# Fitting a nanobody to a Nocardia DUF6968 protein

The surface our nanobody covers, on a DUF6968 domain-containing protein from Nocardia, spans a strand, a helix bearing acidic and hydrophobic side chains, and stretches near both ends of the chain. All structures here are computed, so every effect on binding is a prediction rather than a measurement.

The target: MTSIDLNDYGEFGDPIATRELISGETGGPVVVDIGAPRPHPAGWVCPYRITGIGSEPITRGVPGVDSMQALQDAVLIVGDVLASTGHPVTFHGGEPGLRRLSDR

The starting nanobody: QVQLVESGGGLVQAGGSLRLSCAASGITFFILATAWYRQDPGKQRALVARILYDDITKYDDSVKGRFTISRDNAKNTVHLQMNSLKPEDTAVYYCNAYLSGPGGGYWGQGTQVTVSS

Folding the sequences together gives this model.
């Protein structure tokens, strides 16, 4: 039995959007990248990548019914993922400024 | 259409346990997140626990170490194991699911949890 693998989206590629945050633990960068949405057996997948929390990047594919949905939901999921790590981050000295599913 | 049905609530003494279940039906889009919220009288619903499609979890600080959210994808069911219950945990608990499609999020009807001292 095979299942759909949302992380099987090929190469991340050049990000289409990036937010650079500052770690409250290290003072170093925490970078959020959004990759281009692309066709996938699940419909569409928009990958995101977070670097600077822990030793390895957090990289996942976010599914959507079309490219707009996948993109919108990738940004929301990133917000929830950041909140879930518990890692303190700032954007220009303030809140990270990313919406989350829980803000709905 | 989409329905979320909670079960497993009830009355329990402090220190006891309950297991809440949320069964989803009519799902035609991918479920990106499933969560449990609580509502106290006169207040807005507050996040208790959430599990994302890739199993990343988040808990309210007041329940960390006592509650565990889990998911059974084959049955479209999410559970909240509630251990070491306190009177402060008394509330109506709601299941919430966010789908990768029109409409976004869906709510169940809620299940009452009452913890007596």
């Amino acid at each position: 039995m095979t299942s759909i693998d949302l992380n099987d989206y090929g190469e991340f590629g050049d990000p289409i959007a990036t937010r650079e945050l500052i770690s409250g633990e290290t003072g170093g960068p925490v970078v959020v990248d959004i990759g281009a949405p692309r066709p996938h057996p699940a419909g569409w997948v928009c990958p995101y990548r977070i670097t600077g929390i822990g030793s390895e990047p957090i990289t996942r594919g976010v599914p959507g019914v079309d490219s707009m949905q996948a993109l919108q939901d990738a940004v929301l999921i990133v917000g929830d993922v950041l909140a879930s790590t518990g890692h303190p981050v700032t954007f220009h000295g303030g809140e990270p400024g990313l919406r989350r599913l829980s803000d709905r | 259409q989409v329905q979320l049905v909670e079960s497993g609530g009830g009355l329990v003494q402090a220190g006891g346990s309950l297991r809440l279940s949320c069964a989803a039906s009519g799902i035609t889009f991918f479920i990106l997140a499933t969560a449990w919220y609580r509502q106290d009288p006169g207040k807005q619903r507050a996040l208790v626990a959430r599990i994302l499609y890739d199993d990343i979890t988040k808990y309210d600080d007041s329940v960390k170490g006592r509650f565990t959210i889990s998911r059974d994808n084959a049955k479209n069911t999410v559970h909240l194991q509630m251990n070491s219950l306190k009177p402060e945990d008394t509330a109506v608990y709601y299941c919430n699911a966010y789908l990768s499609g029109p409409g976004g999020g869906y709510w169940g009807q809620g299940t009452q949890v009452t913890v007596s001292s």

Numbering runs sequentially along each chain. In the binder's CDR1, Phe29, Phe30 and Leu32 cover a patch around target Pro63 and Val65. In CDR2, Arg50 and Asp54 form salt bridges with target Asp80 and Arg60, respectively, while CDR3 contributes Tyr98. We compare each mutant with the parent, meaning the best design so far, and every swap is in the binder.

## 1. p.Tyr98Thr

Can you tell me whether binding gets worse or better with p.Tyr98Thr? Far worse, the prediction says. Binder Tyr98 hydrogen-bonds to target Asp73 and lies against target Leu101 and Arg104, whereas the mutant cannot be placed reliably. Threonine is probably too short to reach these partners.

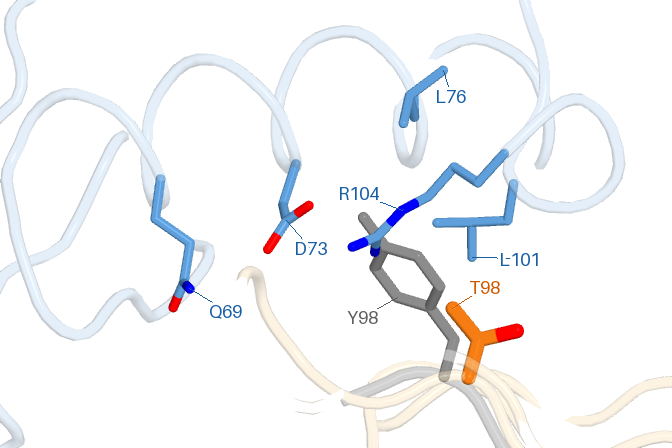
The p.Tyr98Thr swap, with the old side chain gray, the new one orange, and target residues including Asp73, Leu101 and Arg104 blue. Each close-up shows one of several predicted models, with close polar atoms joined by dashes; the text goes by what most predictions agree on, which may be fewer bonds.

## 2. p.Tyr98Arg

Does p.Tyr98Arg gain or lose affinity compared with the parent? It gains predicted affinity and is carried forward. Arginine keeps the contact with target Leu101 and hydrogen-bonds to the backbone of target Arg104, while binder Ser100 takes over the bond to target Asp73. A long side chain with a polar tip seems to suit this spot.

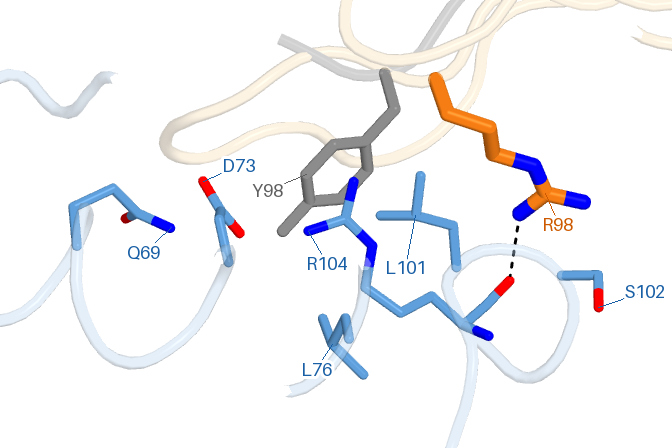
The p.Tyr98Arg swap beside target Asp73, Leu101 and Arg104.

## 3. p.Asp54Trp and p.Gly101Leu

Your verdict on p.Asp54Trp with p.Gly101Leu? Detrimental, as modelled. Binder Trp54 still touches target Arg60 but cannot form the salt bridge, and the CDR3 leucine, like the glycine before it, only grazes the target. The nanobody shifts, and its Tyr53 loses a hydrogen bond to the backbone of target Gly61. Either swap could be responsible.

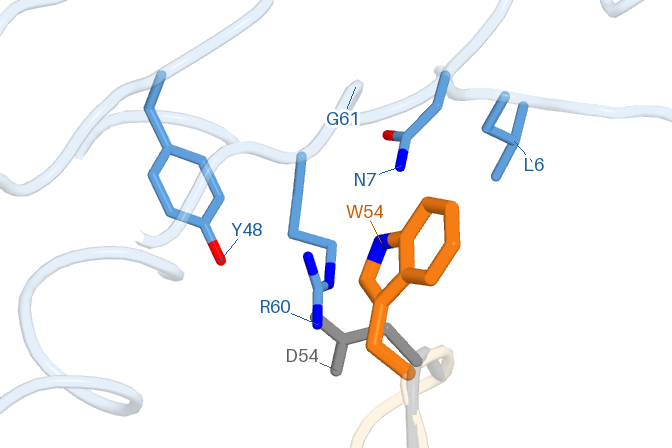
The p.Asp54Trp swap near target Tyr48, Arg60 and Gly61.

## 4. p.Arg50Asp and p.Asp54Glu

Does pairing p.Arg50Asp with p.Asp54Glu improve binding, or is it a liability? It's a large predicted liability. Binder position 50 loses its salt bridge to target Asp80 and its hydrogen bond to target Ser84. Binder Glu54 finds a hydrogen bond to target Tyr48 but no longer bridges to target Arg60. Losing both charge pairs plausibly explains the drop, though we cannot divide the blame.

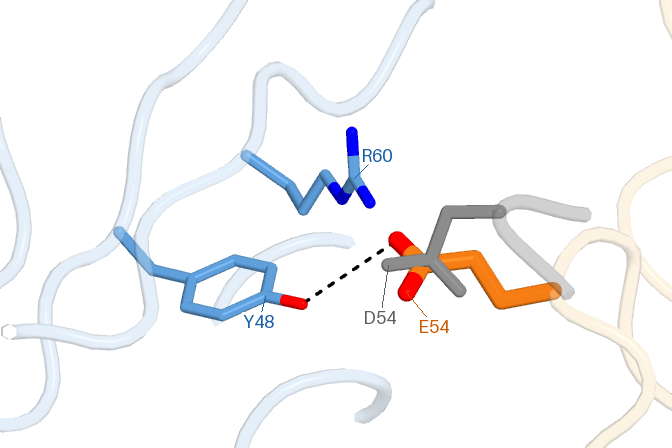
The p.Asp54Glu swap with target Tyr48 and Arg60.

## 5. p.Asp54Trp

Is binding worse or better with p.Asp54Trp alone? Far worse, by prediction. The parent's aspartate pairs with target Arg60, while the mutant finds no dependable binding position. In this parent, a bulky neutral ring apparently cannot make up for the lost charge.

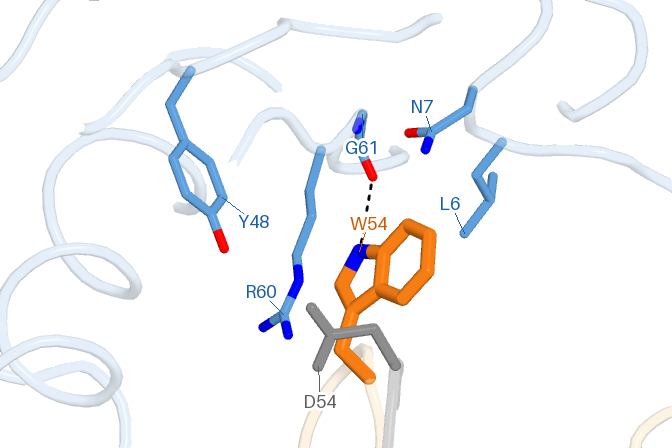
The p.Asp54Trp swap alongside target Leu6, Tyr48 and Arg60.

## 6. p.Ser100Glu

Is affinity gained or lost with p.Ser100Glu in CDR3? A great deal is predicted to be lost. Binder Ser100 hydrogen-bonds to target Asp73, and with glutamate no credible complex emerges. The longer side chain may crowd the site, and its charge may also repel that aspartate.

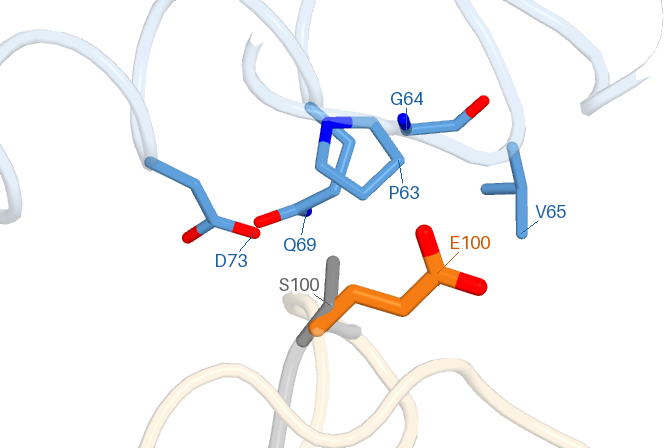
The p.Ser100Glu swap near target Val65, Gln69 and Asp73.

## 7. p.Lys58Glu

What is the verdict on p.Lys58Glu in CDR2? Beneficial in the model, so this mutant becomes the parent. Like lysine, glutamate rests against target Ser84, but it adds a salt bridge to target Arg100. That pairing seems to outweigh losses elsewhere, including the hydrogen bond from binder Arg50 to target Ser84.

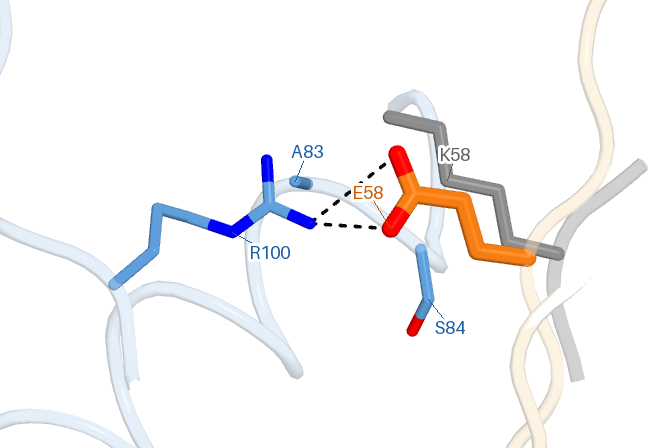
The p.Lys58Glu swap with target Ala83, Ser84 and Arg100.

## 8. p.Asp54Trp

In this parent, does p.Asp54Trp improve binding, or is it a liability? It's a severe liability, as computed. The ring touches target Leu6, Arg60 and Val62, but the salt bridge is gone, and binder Tyr53 loses its hold on target Gly61, Val62 and Ile77. The tryptophan appears to gain contacts at its neighbour's expense.

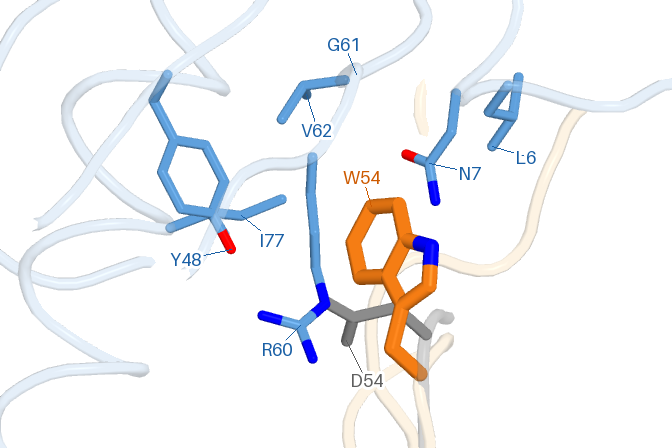
The p.Asp54Trp swap among target Leu6, Arg60, Val62 and Ile77.

## 9. p.Leu52Tyr and p.Asp54Trp

Can you say whether binding gets worse or better with p.Leu52Tyr plus p.Asp54Trp? Far better, the model predicts, and both swaps are kept. Where binder Leu52 simply touches target Asp80, tyrosine also hydrogen-bonds to it and to target Arg100. Binder Trp54 gives up the salt bridge but lies against target Arg60, Ile77 and Val81, and binder Ser100 gains a backbone hydrogen bond with target Val65.

Since tryptophan alone fares badly in the same parent, its effect depends on position 52. Perhaps tyrosine helps it settle onto the helix's hydrophobic side chains.

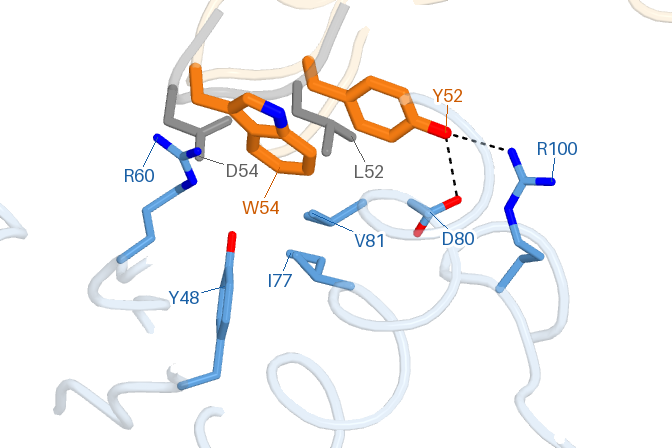
The p.Leu52Tyr and p.Asp54Trp swaps with target Arg60, Ile77, Asp80, Val81 and Arg100.

## 10. p.Leu32His

Does p.Leu32His in CDR1 gain or lose affinity? It loses heavily in the prediction. Binder Leu32 nestles among target Pro63, Asp73, Ile77 and Leu101, and the mutant's placement is uncertain. A flat, polar ring probably fits this largely hydrophobic patch poorly.

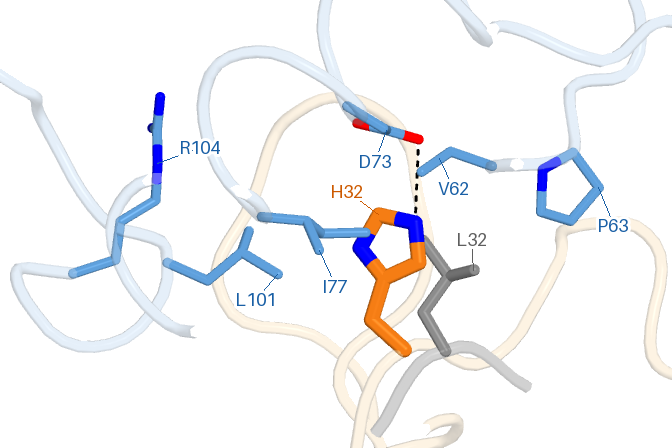
The p.Leu32His swap amid target Pro63, Asp73, Ile77 and Leu101.

## 11. p.Ser100Tyr

Your verdict on p.Ser100Tyr? Strongly detrimental, as modelled. Binder Ser100 sits against target Pro63, its backbone bonded to that of target Val65. The mutant yields no trustworthy complex, which suggests that so close an approach leaves little room for a ring.

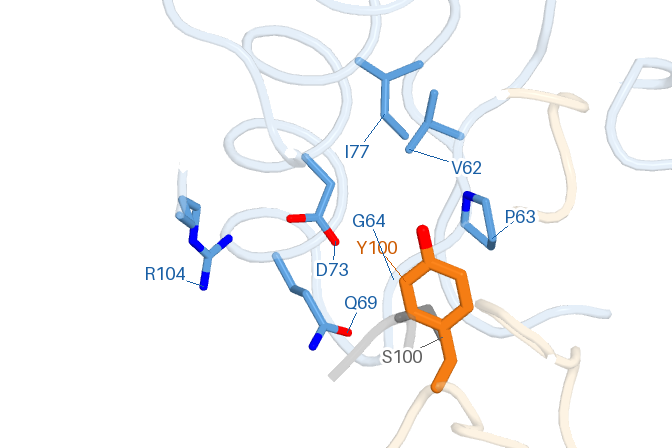
The p.Ser100Tyr swap near target Pro63, Gly64 and Asp73.

## 12. p.Tyr52Phe

Does p.Tyr52Phe improve binding, or is it a liability? Neither; it's predicted to be about neutral, and the parent keeps tyrosine. Phenylalanine loses the hydrogen bonds to target Asp80 and Arg100 yet still leans on that aspartate. The ring therefore seems to matter more than its hydroxyl.

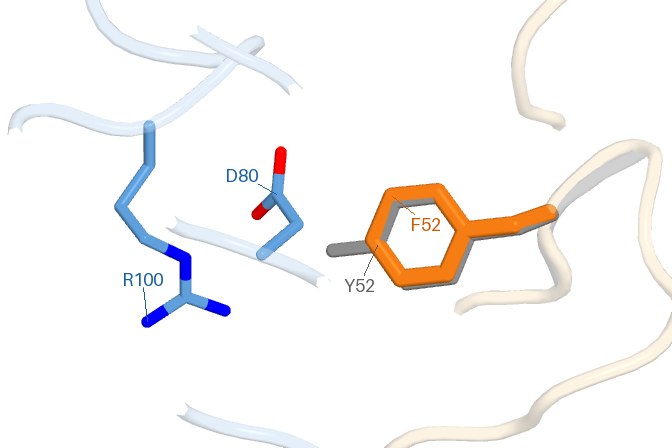
The p.Tyr52Phe swap beside target Asp80 and Arg100.

## 13. p.Trp54Asp and p.Gly101Gln

Does binding get worse or better with p.Trp54Asp and p.Gly101Gln? Much worse, by computation. Aspartate restores the salt bridge to target Arg60 but lacks the ring's contacts with target Ile77 and Val81. Glutamine touches target Val65, while the glycine's backbone hydrogen bond to target Arg104 disappears. Either loss, or both, could matter.

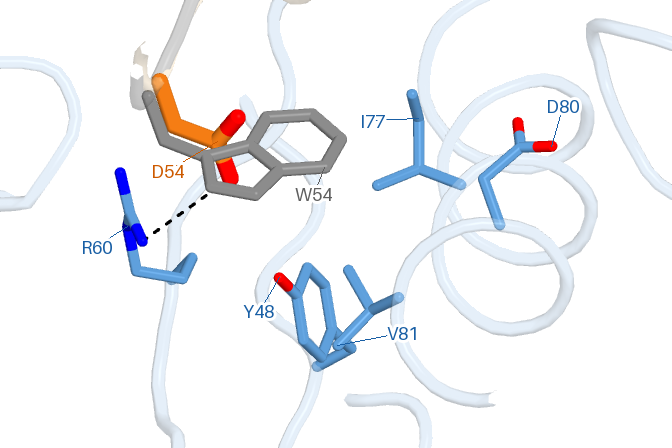
The p.Trp54Asp swap with target Arg60, Ile77 and Val81.

## 14. p.Phe30Met and p.Pro102Thr

Is affinity gained or lost with p.Phe30Met plus p.Pro102Thr? Predicted affinity falls sharply. Binder Phe30 fits against target Ile4, Leu6, Ala42 and Pro63, while binder Pro102 only skims the surface. The mutant has no reliable placement; the missing aromatic ring or a more flexible CDR3 could be the cause.

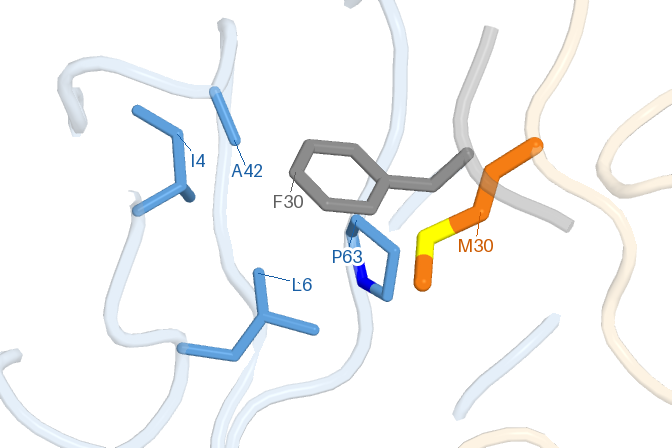
The p.Phe30Met swap among target Ile4, Leu6, Ala42 and Pro63.

## 15. p.Ala33Gln and p.Tyr53Arg

How would you judge p.Ala33Gln with p.Tyr53Arg? Highly detrimental, in the prediction. Binder Ala33 lightly brushes target Leu101, while binder Tyr53 contacts target Leu6, Arg60 and Pro63 and bonds to the backbone of target Gly61. Glutamine might crowd the interface, or arginine might repel target Arg60, but no convincing complex emerges to tell us.

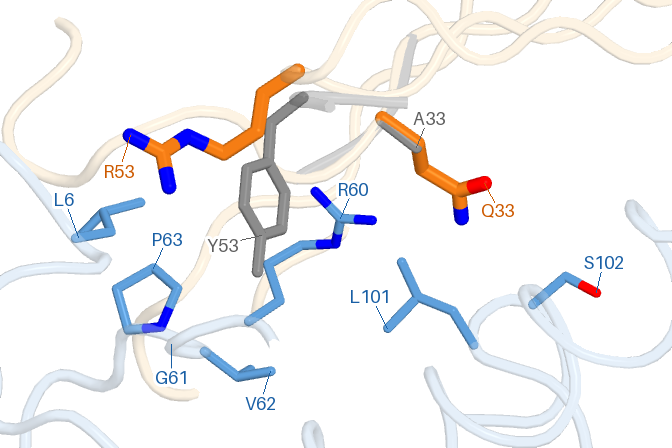
The p.Ala33Gln and p.Tyr53Arg swaps laid onto the parent's pose, with target Leu6, Arg60, Pro63 and Leu101.

## 16. p.Ile56Ala

Is p.Ile56Ala in CDR2 an improvement or a liability? Neither; predicted binding is about the same, and the parent stays. Both side chains hardly reach target Ser84, so trimming this one probably removes little of use.

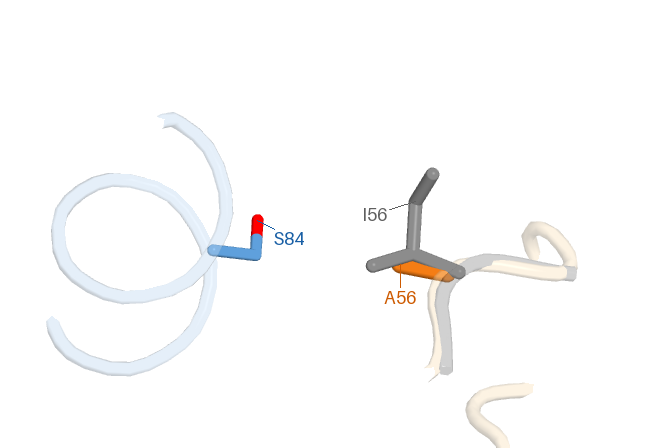
The p.Ile56Ala swap near target Ser84.

## 17. p.Tyr52Leu and p.Gly101Pro

Can you tell me whether p.Tyr52Leu with p.Gly101Pro makes binding worse or better? Far worse, as computed. Leucine removes the ring that lies on target Asp80, and proline constrains a backbone that, in the parent, bonds to target Arg104. The mutant cannot be positioned with confidence, and neither swap can be singled out.

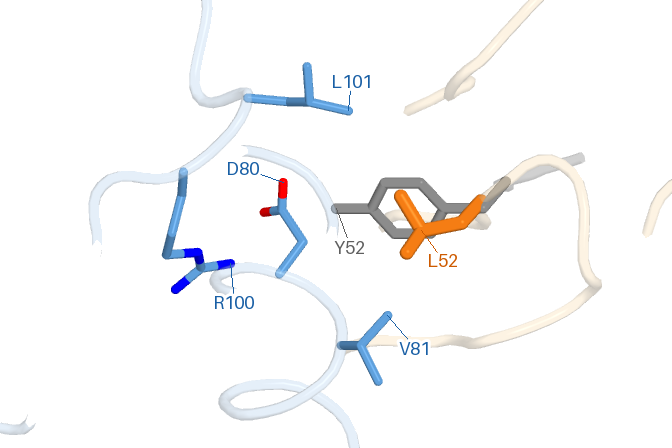
The p.Tyr52Leu swap with target Asp80, Val81 and Arg100.

## 18. p.Ser100Met

Does p.Ser100Met gain or lose affinity? It is predicted to lose a great deal. Serine's snug fit by target Pro63 and Val65 gives way to an uncertain complex. With acidic, aromatic and flexible hydrophobic replacements all faring badly, size is the likeliest shared problem.

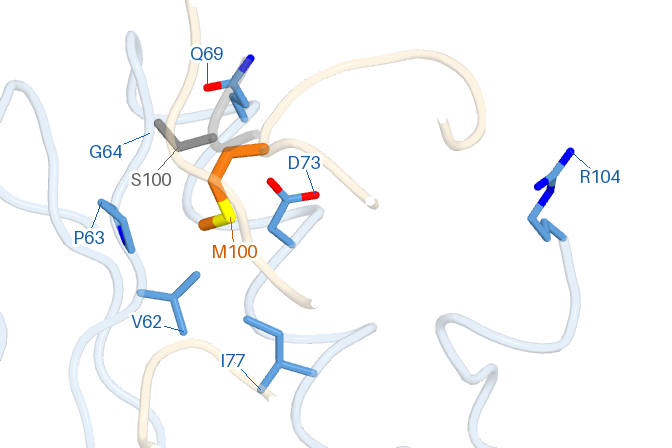
The p.Ser100Met swap beside target Pro63, Gly64 and Asp73.

## What this target asks of a binder

The best design overall is mutant 9, carrying p.Leu52Tyr, p.Asp54Trp, p.Lys58Glu and p.Tyr98Arg. It is predicted to bind far better than the starting nanobody, through a confidently modelled interface.

Its sequence: QVQLVESGGGLVQAGGSLRLSCAASGITFFILATAWYRQDPGKQRALVARIYYWDITEYDDSVKGRFTISRDNAKNTVHLQMNSLKPEDTAVYYCNARLSGPGGGYWGQGTQVTVSS

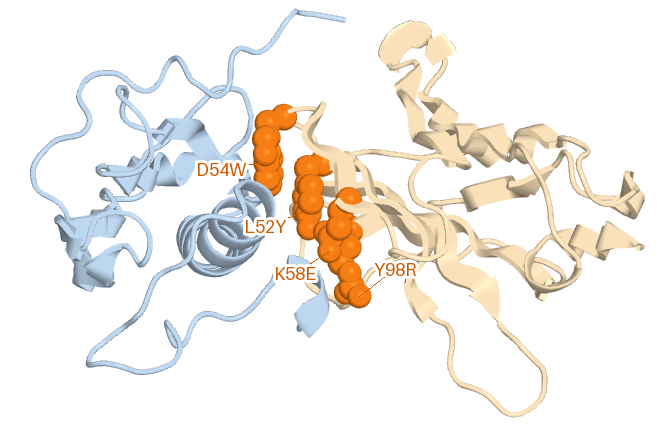
The whole final complex, target pale blue and binder pale orange, with side chains that differ from the start as orange spheres.

In the binder's CDR2, the predictions favor an aromatic ring at 52, tyrosine or phenylalanine, against target Asp80, together with tryptophan at 54 across target Arg60, Ile77 and Val81. They also favor glutamate at 58, facing target Arg100, while position 56 tolerates trimming. In CDR3 they prefer arginine at 98, reaching the backbone of the target's tail, and a small serine at 100. In CDR1, hydrophobic leucine suits position 32.

Binder Phe30, Tyr53 and Gly101 also look worth keeping, although they change only in paired swaps, so the evidence is weaker. The predictions argue against a short side chain at binder position 98, a larger one at 100, histidine at 32, and tryptophan at 54 while 52 remains leucine.